# Fitting a nanobody to the helices and strand edge of a Pseudomonas ABM domain

The site on this ABM domain-containing protein from Pseudomonas poses two chemical problems at once. Its helices expose greasy methionine, phenylalanine and tryptophan side chains that need shielding from water, while a neighbouring strand offers polar backbone groups that need hydrogen-bond partners.

Target sequence: MLVSAINTVEIHANQGRSNEVGTRLPRMLDVLNSTTPCVAYTFTASKHDNASWIVSGYWQSETQMQAHFSHPELTGFMELLWSGAISHIQFNSFVVDANEVT

Starting nanobody: QVQLVESGGGLVQPGGSLRLSCAASGFTFSDYHMNWVRQPPGKGLEWVSDIWPNGTGSTYADSVEGRFTIIRDNDKKMVYLQMTSLKTEDTAVYYCARFPNWITSNSFLYSPDYEGQGTQVTVSS

Computed backbone of the complex, before any changes:
Amino acid sequence: MLVSAINTVEIHANQGRSNEVGTRLPRMLDVLNSTTPCVAYTFTASKHDNASWIVSGYWQSETQMQAHFSHPELTGFMELLWSGAISHIQFNSFVVDANEVT
Amino acid sequence: QVQLVESGGGLVQPGGSLRLSCAASGFTFSDYHMNWVRQPPGKGLEWVSDIWPNGTGSTYADSVEGRFTIIRDNDKKMVYLQMTSLKTEDTAVYYCARFPNWITSNSFLYSPDYEGQGTQVTVSS
């Protein structure tokens, strides 16, 4: 499976809210994995605190990645942010250039 | 100079209706998701609803789904919240807020902001 695009969402749970975030994320990712053409949607928890995660989507094309940004499940990040469960969102997207060989 | 000005709040009886308005300026309105959030008396903020930058989709908190409708007018730079079947639990100060468009941004760092003073909705007999 060739990955040509990656999106990341880094989040940090506010004090006392990390269990809530850790419960919500797998449910959101199950929906994204089952309803989008992603290669995978995963998360990685920080080993140095129990309150930070990097959520990553892996895509065969930039077009597929861009199309999923309108998916309603992504509003779960807004809900976490506005309820005070997380303090901020750091978002990045990347395109892997298959011709970048030198 | 981002400005978000909420209006349309008031005192209504349970079962009543209100329409809130938010006038936006100081940013490219059509590049942002718009949200309604609310703060009930003595409580923290609670997300209410989101609408996509071009108005093609919307989502709602479970507590308001089926009763509230979010609408935007990108030409007028306005977002609205049509509220029906109001309950005493809907009593809150309502704020509009923006959220970056995932599609047009390759990178962003976002923390909550709400720039207006909000509009008070009181649902009481």

All structures and effects here are computed, with nothing measured in a lab. Numbering runs sequentially along each chain and follows no antibody scheme. Each mutant is compared with the parent, the best design so far.

## S107Y

With S107Y, predicted binding to the target drops sharply. Ser107, in the binder's CDR3 loop, hydrogen-bonds to the target's Asn92. A tyrosine ring may be too bulky beside that strand, but the mutant cannot be placed reliably, so its contacts are unknown. Serine stays.

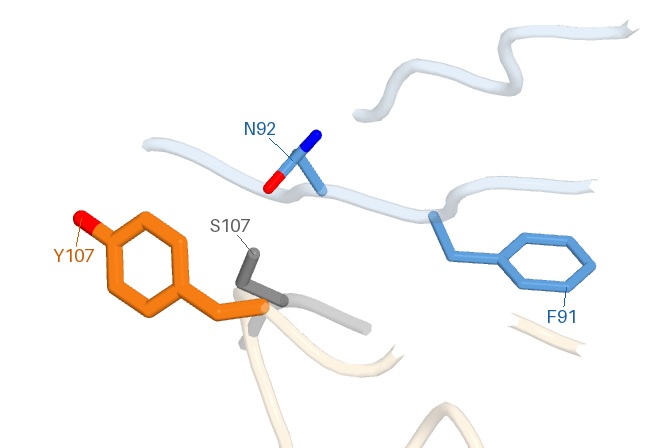
S107Y near the target's Phe91 and Asn92, with the old side chain gray, the new one orange and target residues blue. Each close-up shows one of several predicted models, with close polar atoms joined by dashes; the text follows the consensus of the predictions, so the two can differ.

## N35Y

If the binder undergoes N35Y, the complex is expected to form far less readily. Asn35, at the end of CDR1, hydrogen-bonds to the target's Trp82. No dependable arrangement emerges with tyrosine, so crowding of that tryptophan is only a plausible explanation. The parent is kept.

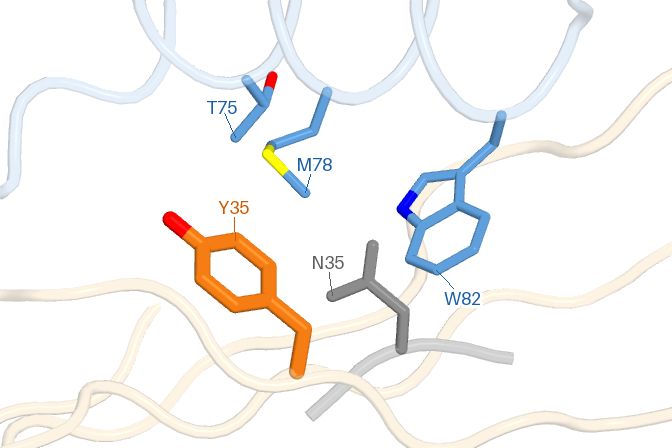
N35Y beside the target's Thr75, Met78 and Trp82.

## H33F

The H33F mutant is predicted to bind about as strongly as the parent. Either ring at this CDR1 position rests against the target's Met78, suggesting that histidine's polarity matters little. Elsewhere, hydrogen bonds appear to the target's Phe69 backbone and Ser93, and a contact with its Thr75 is lost. His33 remains.

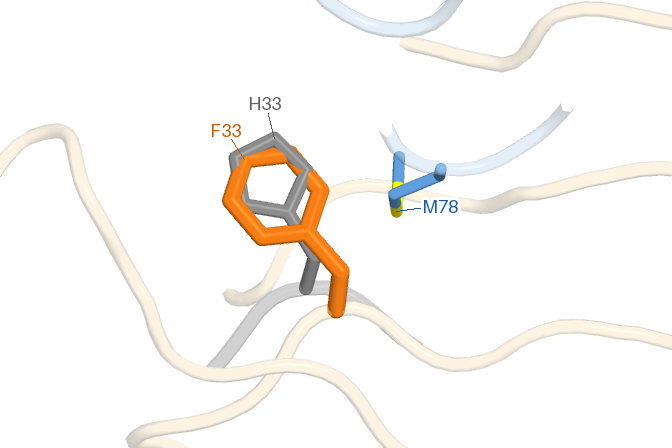
H33F beside the target's Met78.

## I103A

The modelled interaction benefits greatly from I103A. Both isoleucine and alanine at this CDR3 position touch the target's Phe69, so the contacts alone do not explain the gain. Perhaps a methyl group fits where a branched side chain is awkward. This mutant becomes the parent.

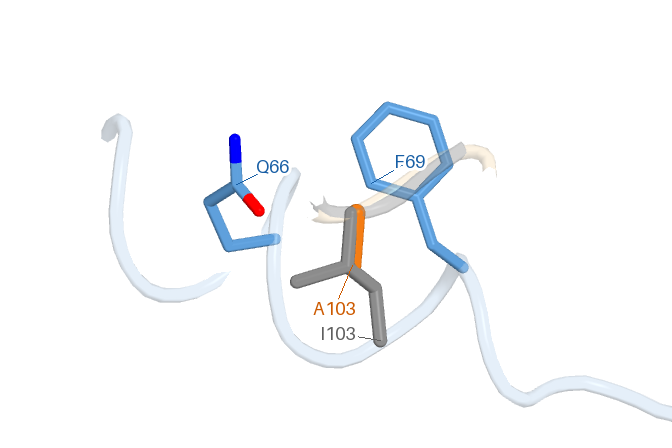
I103A beside the target's Gln66 and Phe69.

## W52Y

With W52Y, computed binding holds about steady. Trp52 in CDR2 leans on the target's Ser70, and tyrosine keeps that contact while hydrogen-bonding to the serine's backbone. Such a bond may gain little if it merely replaces one to water. Trp52 stays.

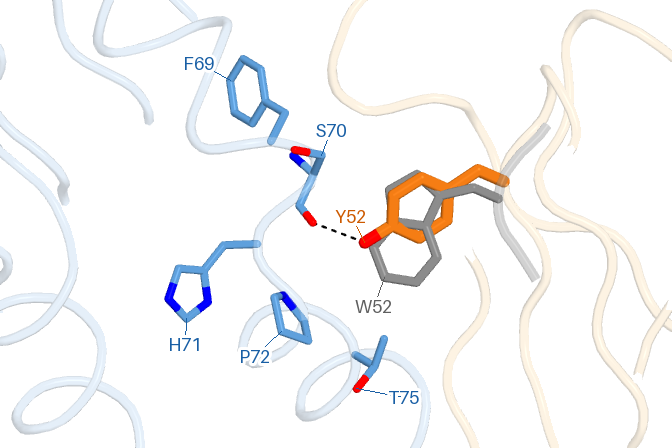
W52Y near the target's Ser70, Pro72 and Thr75.

## S111Y

If the binder takes S111Y, the complex is predicted to form more readily. Ser111 in CDR3 only grazes the target's Ser87 and His88, whereas tyrosine lies against His88. Its longer reach probably lets it cover this target loop. The mutation is carried forward with I103A.

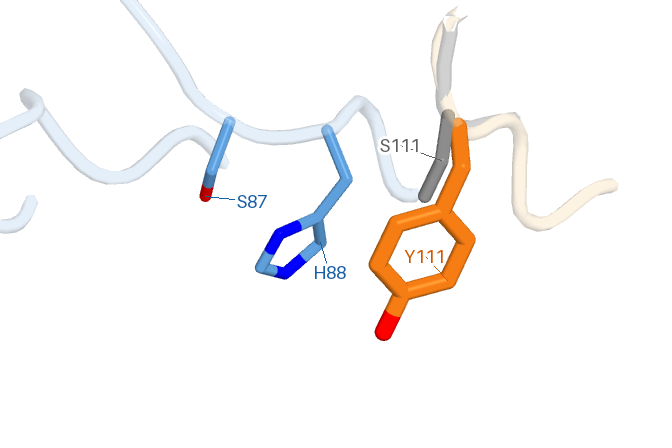
S111Y beside the target's Ser87 and His88.

## W52L

The W52L mutant is expected to bind far less strongly. In this parent, Trp52 spans the target's Ser70, Pro72 and Thr75. Leucine finds no consistent partner and the nanobody docks differently, suggesting that the broad ring helps seat this particular parent. The mutant is set aside.

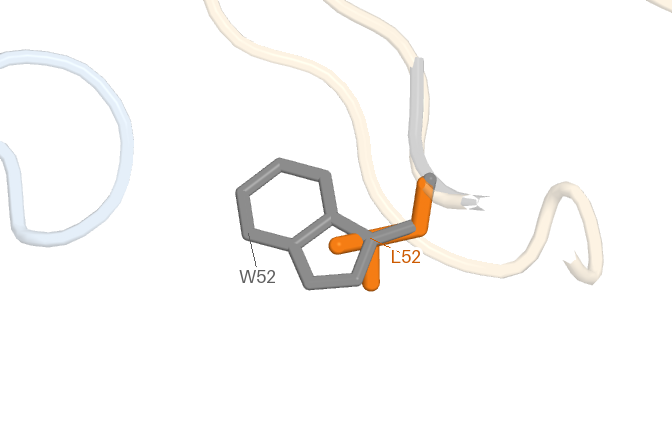
W52L, with the old binder laid onto the new pose.

## S105D

The predicted interaction suffers badly with S105D. Ser105 in CDR3 just brushes the target's Phe91, while aspartate makes no lasting contact and the binder sits differently. A charge near this hydrophobic patch may be costly, or it may reshape the loop. Ser105 is retained.

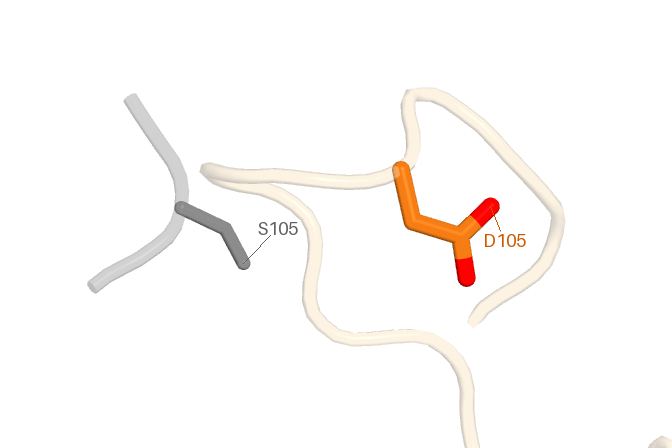
S105D, with the old binder superimposed on the new pose.

## W52L/Y111R

With W52L/Y111R, modelled binding rises. Leu52 keeps tryptophan's contact with the target's Ser70 but gives up Pro72 and Thr75. Arg111 only skims the target's Ser87 and His88, where tyrosine lay against the histidine. New hydrogen bonds join the binder's Ala103 backbone to the target's Gln66 and the binder's Ser107 to the target's Gln90, while the bond from the binder's Asn35 to the target's Trp82 disappears.

W52L alone fares poorly in the same parent, so arginine evidently makes leucine acceptable, perhaps by letting CDR3 settle differently. Whether leucine itself helps is unknown, since Arg111 is never paired with Trp52. The double mutant becomes the parent.

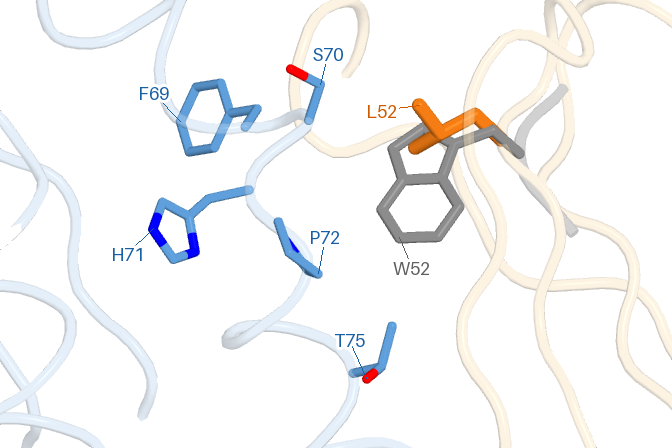
W52L near the target's Phe69, Ser70, Pro72 and Thr75.

## D50L

If the binder undergoes D50L, the complex is expected to form much less readily. At the base of CDR2, both aspartate and leucine meet the target's Thr75 and Met78. However, the binder's His33 leaves that methionine and its Ala103 loses the bond to the target's Gln66, so leucine may be nudging the interface out of alignment. Asp50 stays.

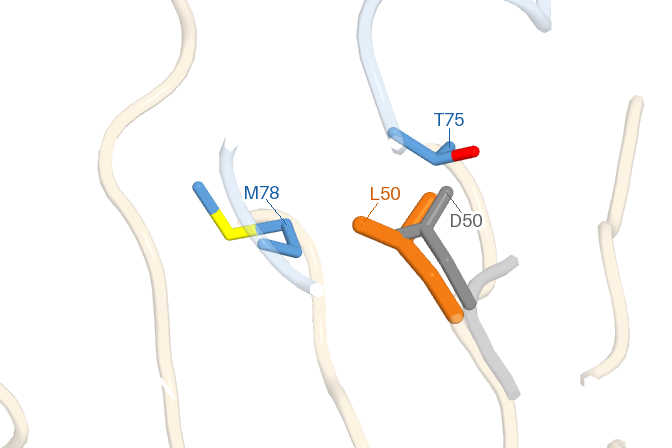
D50L beside the target's Thr75 and Met78.

## L109W

The L109W mutant is predicted to bind much more weakly. Leu109 in CDR3 lies across the target's His88 and Gln90. Tryptophan instead reaches the target's Val9, Phe69, Leu74, Phe91 and Asn92, and hydrogen-bonds to its backbone. These contacts belong to a different docking arrangement, which suggests that the original one cannot house the ring. Leucine is kept.

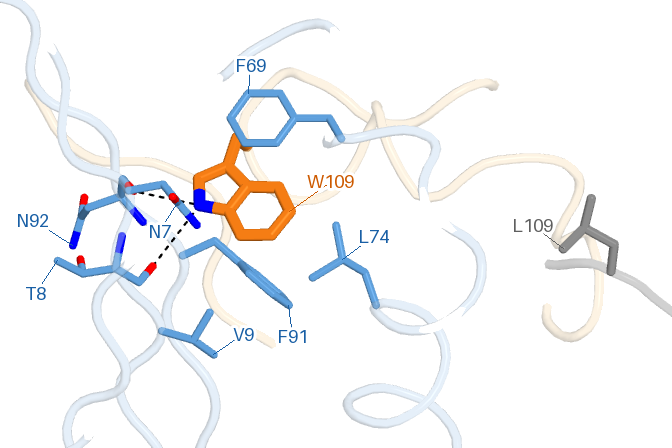
L109W among the target's Val9, Phe69, Leu74, Phe91 and Asn92, with the old binder laid onto the new pose.

## L109P/Y110W

The computed interaction suffers severely with L109P/Y110W. In the parent, Leu109 covers the target's His88 and Gln90, while Tyr110 touches the target's Leu81 and pairs backbone to backbone with its Ile89. The mutant has no trustworthy placement. Proline could distort the pairing and tryptophan could crowd the site, but their effects cannot be separated. Neither is kept.

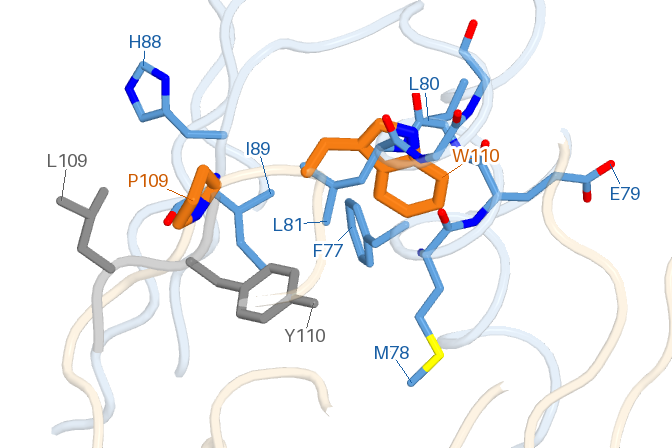
L109P/Y110W laid onto the parent's pose, near the target's Leu81, Trp82, His88 and Ile89.

## F99M

With F99M, predicted binding falls steeply. Phe99, at the start of CDR3, bridges the target's helical Met78 and strand residue Ile89. Methionine touches the target's Met78 and Trp82 instead, and the bond to its Gln66 is lost. A rigid ring seems better suited to spanning helix and strand. Phe99 remains.

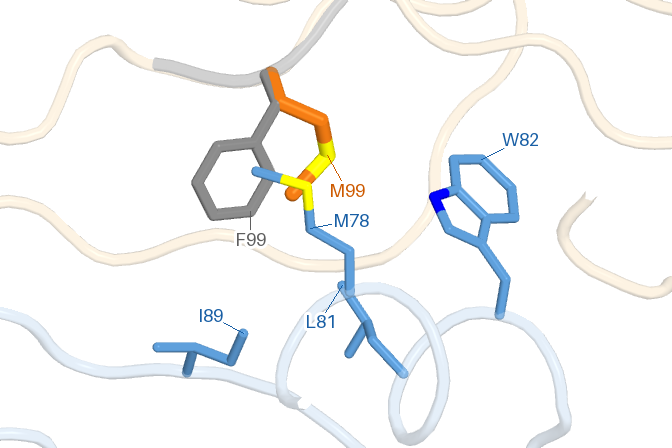
F99M among the target's Met78, Leu81, Trp82 and Ile89.

## D50G

If the binder takes D50G, the complex is predicted to form less readily. Glycine gives up aspartate's contacts with the target's Thr75 and Met78, and the bond to its Gln66 again disappears. Since leucine fares worse still, the position seems to favor a compact polar side chain over either a gap or greasy bulk. The parent stands.

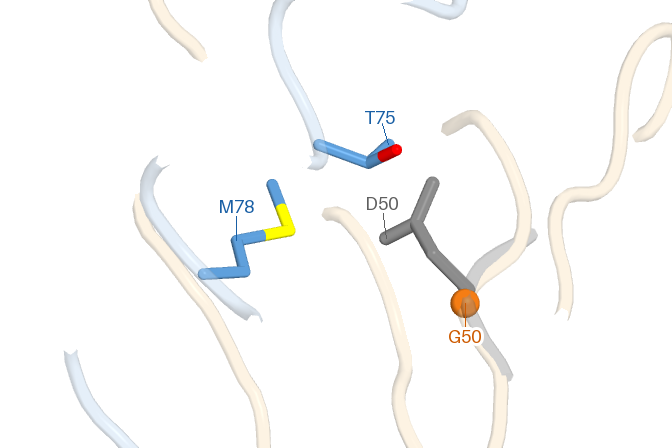
D50G beside the target's Thr75 and Met78.

## Y110H/R111K

The Y110H/R111K mutant is expected to bind far more weakly. His110 lacks tyrosine's backbone bond to the target's Ile89 and scarcely reaches its Leu81. Lys111 meets the target's Trp82, whereas arginine hovered by its Ser87 and His88. CDR3 appears to shift along the strand, though neither mutation can be blamed alone. Both are dropped.

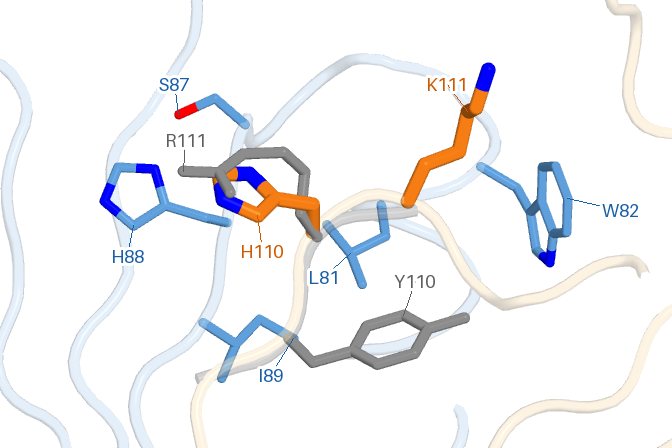
Y110H/R111K near the target's Leu81, Trp82, Ser87, His88 and Ile89.

## S107Y/F108N

The modelled interaction suffers greatly with S107Y/F108N. Tyr107 loses serine's bonds to the target's Gln90 and Asn92, and takes over the backbone pairing with its Phe91 from binder position 108. Asn108 rests on the target's Gln90, abandoning phenylalanine's contacts with its Ile89 and Phe91. The binder's Leu109 now pairs with the target's Ile89, suggesting that the strand has slipped by one residue. S107Y also fares badly alone in the starting design, but F108N may contribute here. The parent is retained.

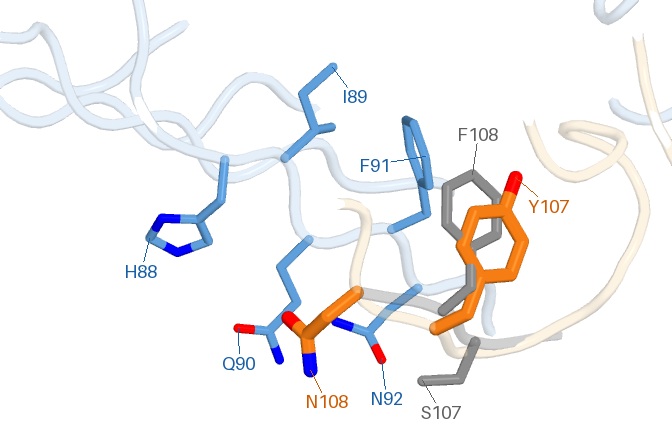
S107Y/F108N along the target's His88 to Asn92.

## The resulting design

The best design carries W52L/I103A/S111R and is predicted to bind far better than the start.

Final sequence: QVQLVESGGGLVQPGGSLRLSCAASGFTFSDYHMNWVRQPPGKGLEWVSDILPNGTGSTYADSVEGRFTIIRDNDKKMVYLQMTSLKTEDTAVYYCARFPNWATSNSFLYRPDYEGQGTQVTVSS

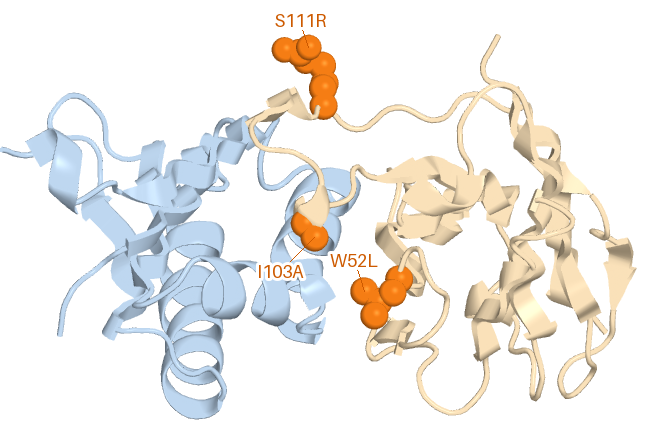
The final complex, with the target pale blue, the binder pale orange and side chains that differ from the start as orange spheres.

## What this target wants from a binder

The predictions favor a CDR3 that runs along the target's strand, with the backbones of binder residues 106, 108 and 110 bonded to the target's Ser93, Phe91 and Ile89. They prefer small, polar Ser107, followed by hydrophobic Phe108, Leu109 and Tyr110.

They also favor covering the helices. The binder's Phe99 and Trp102 bridge helix and strand, while its Val37, Leu45, Trp47, Ala97, Pro112 and Tyr114 surround the target's Trp82. Elsewhere on the binder, compact side chains suit positions 35, 50 and 103, and either tested ring serves at 33. Positions 52 and 111 are best judged together, since leucine at 52 is favored with arginine at 111 but not with tyrosine.

The predictions argue against large rings at binder positions 35, 107 and 109, aspartate at 105, methionine at 99, leucine or glycine at 50, and changes that shift the strand pairing.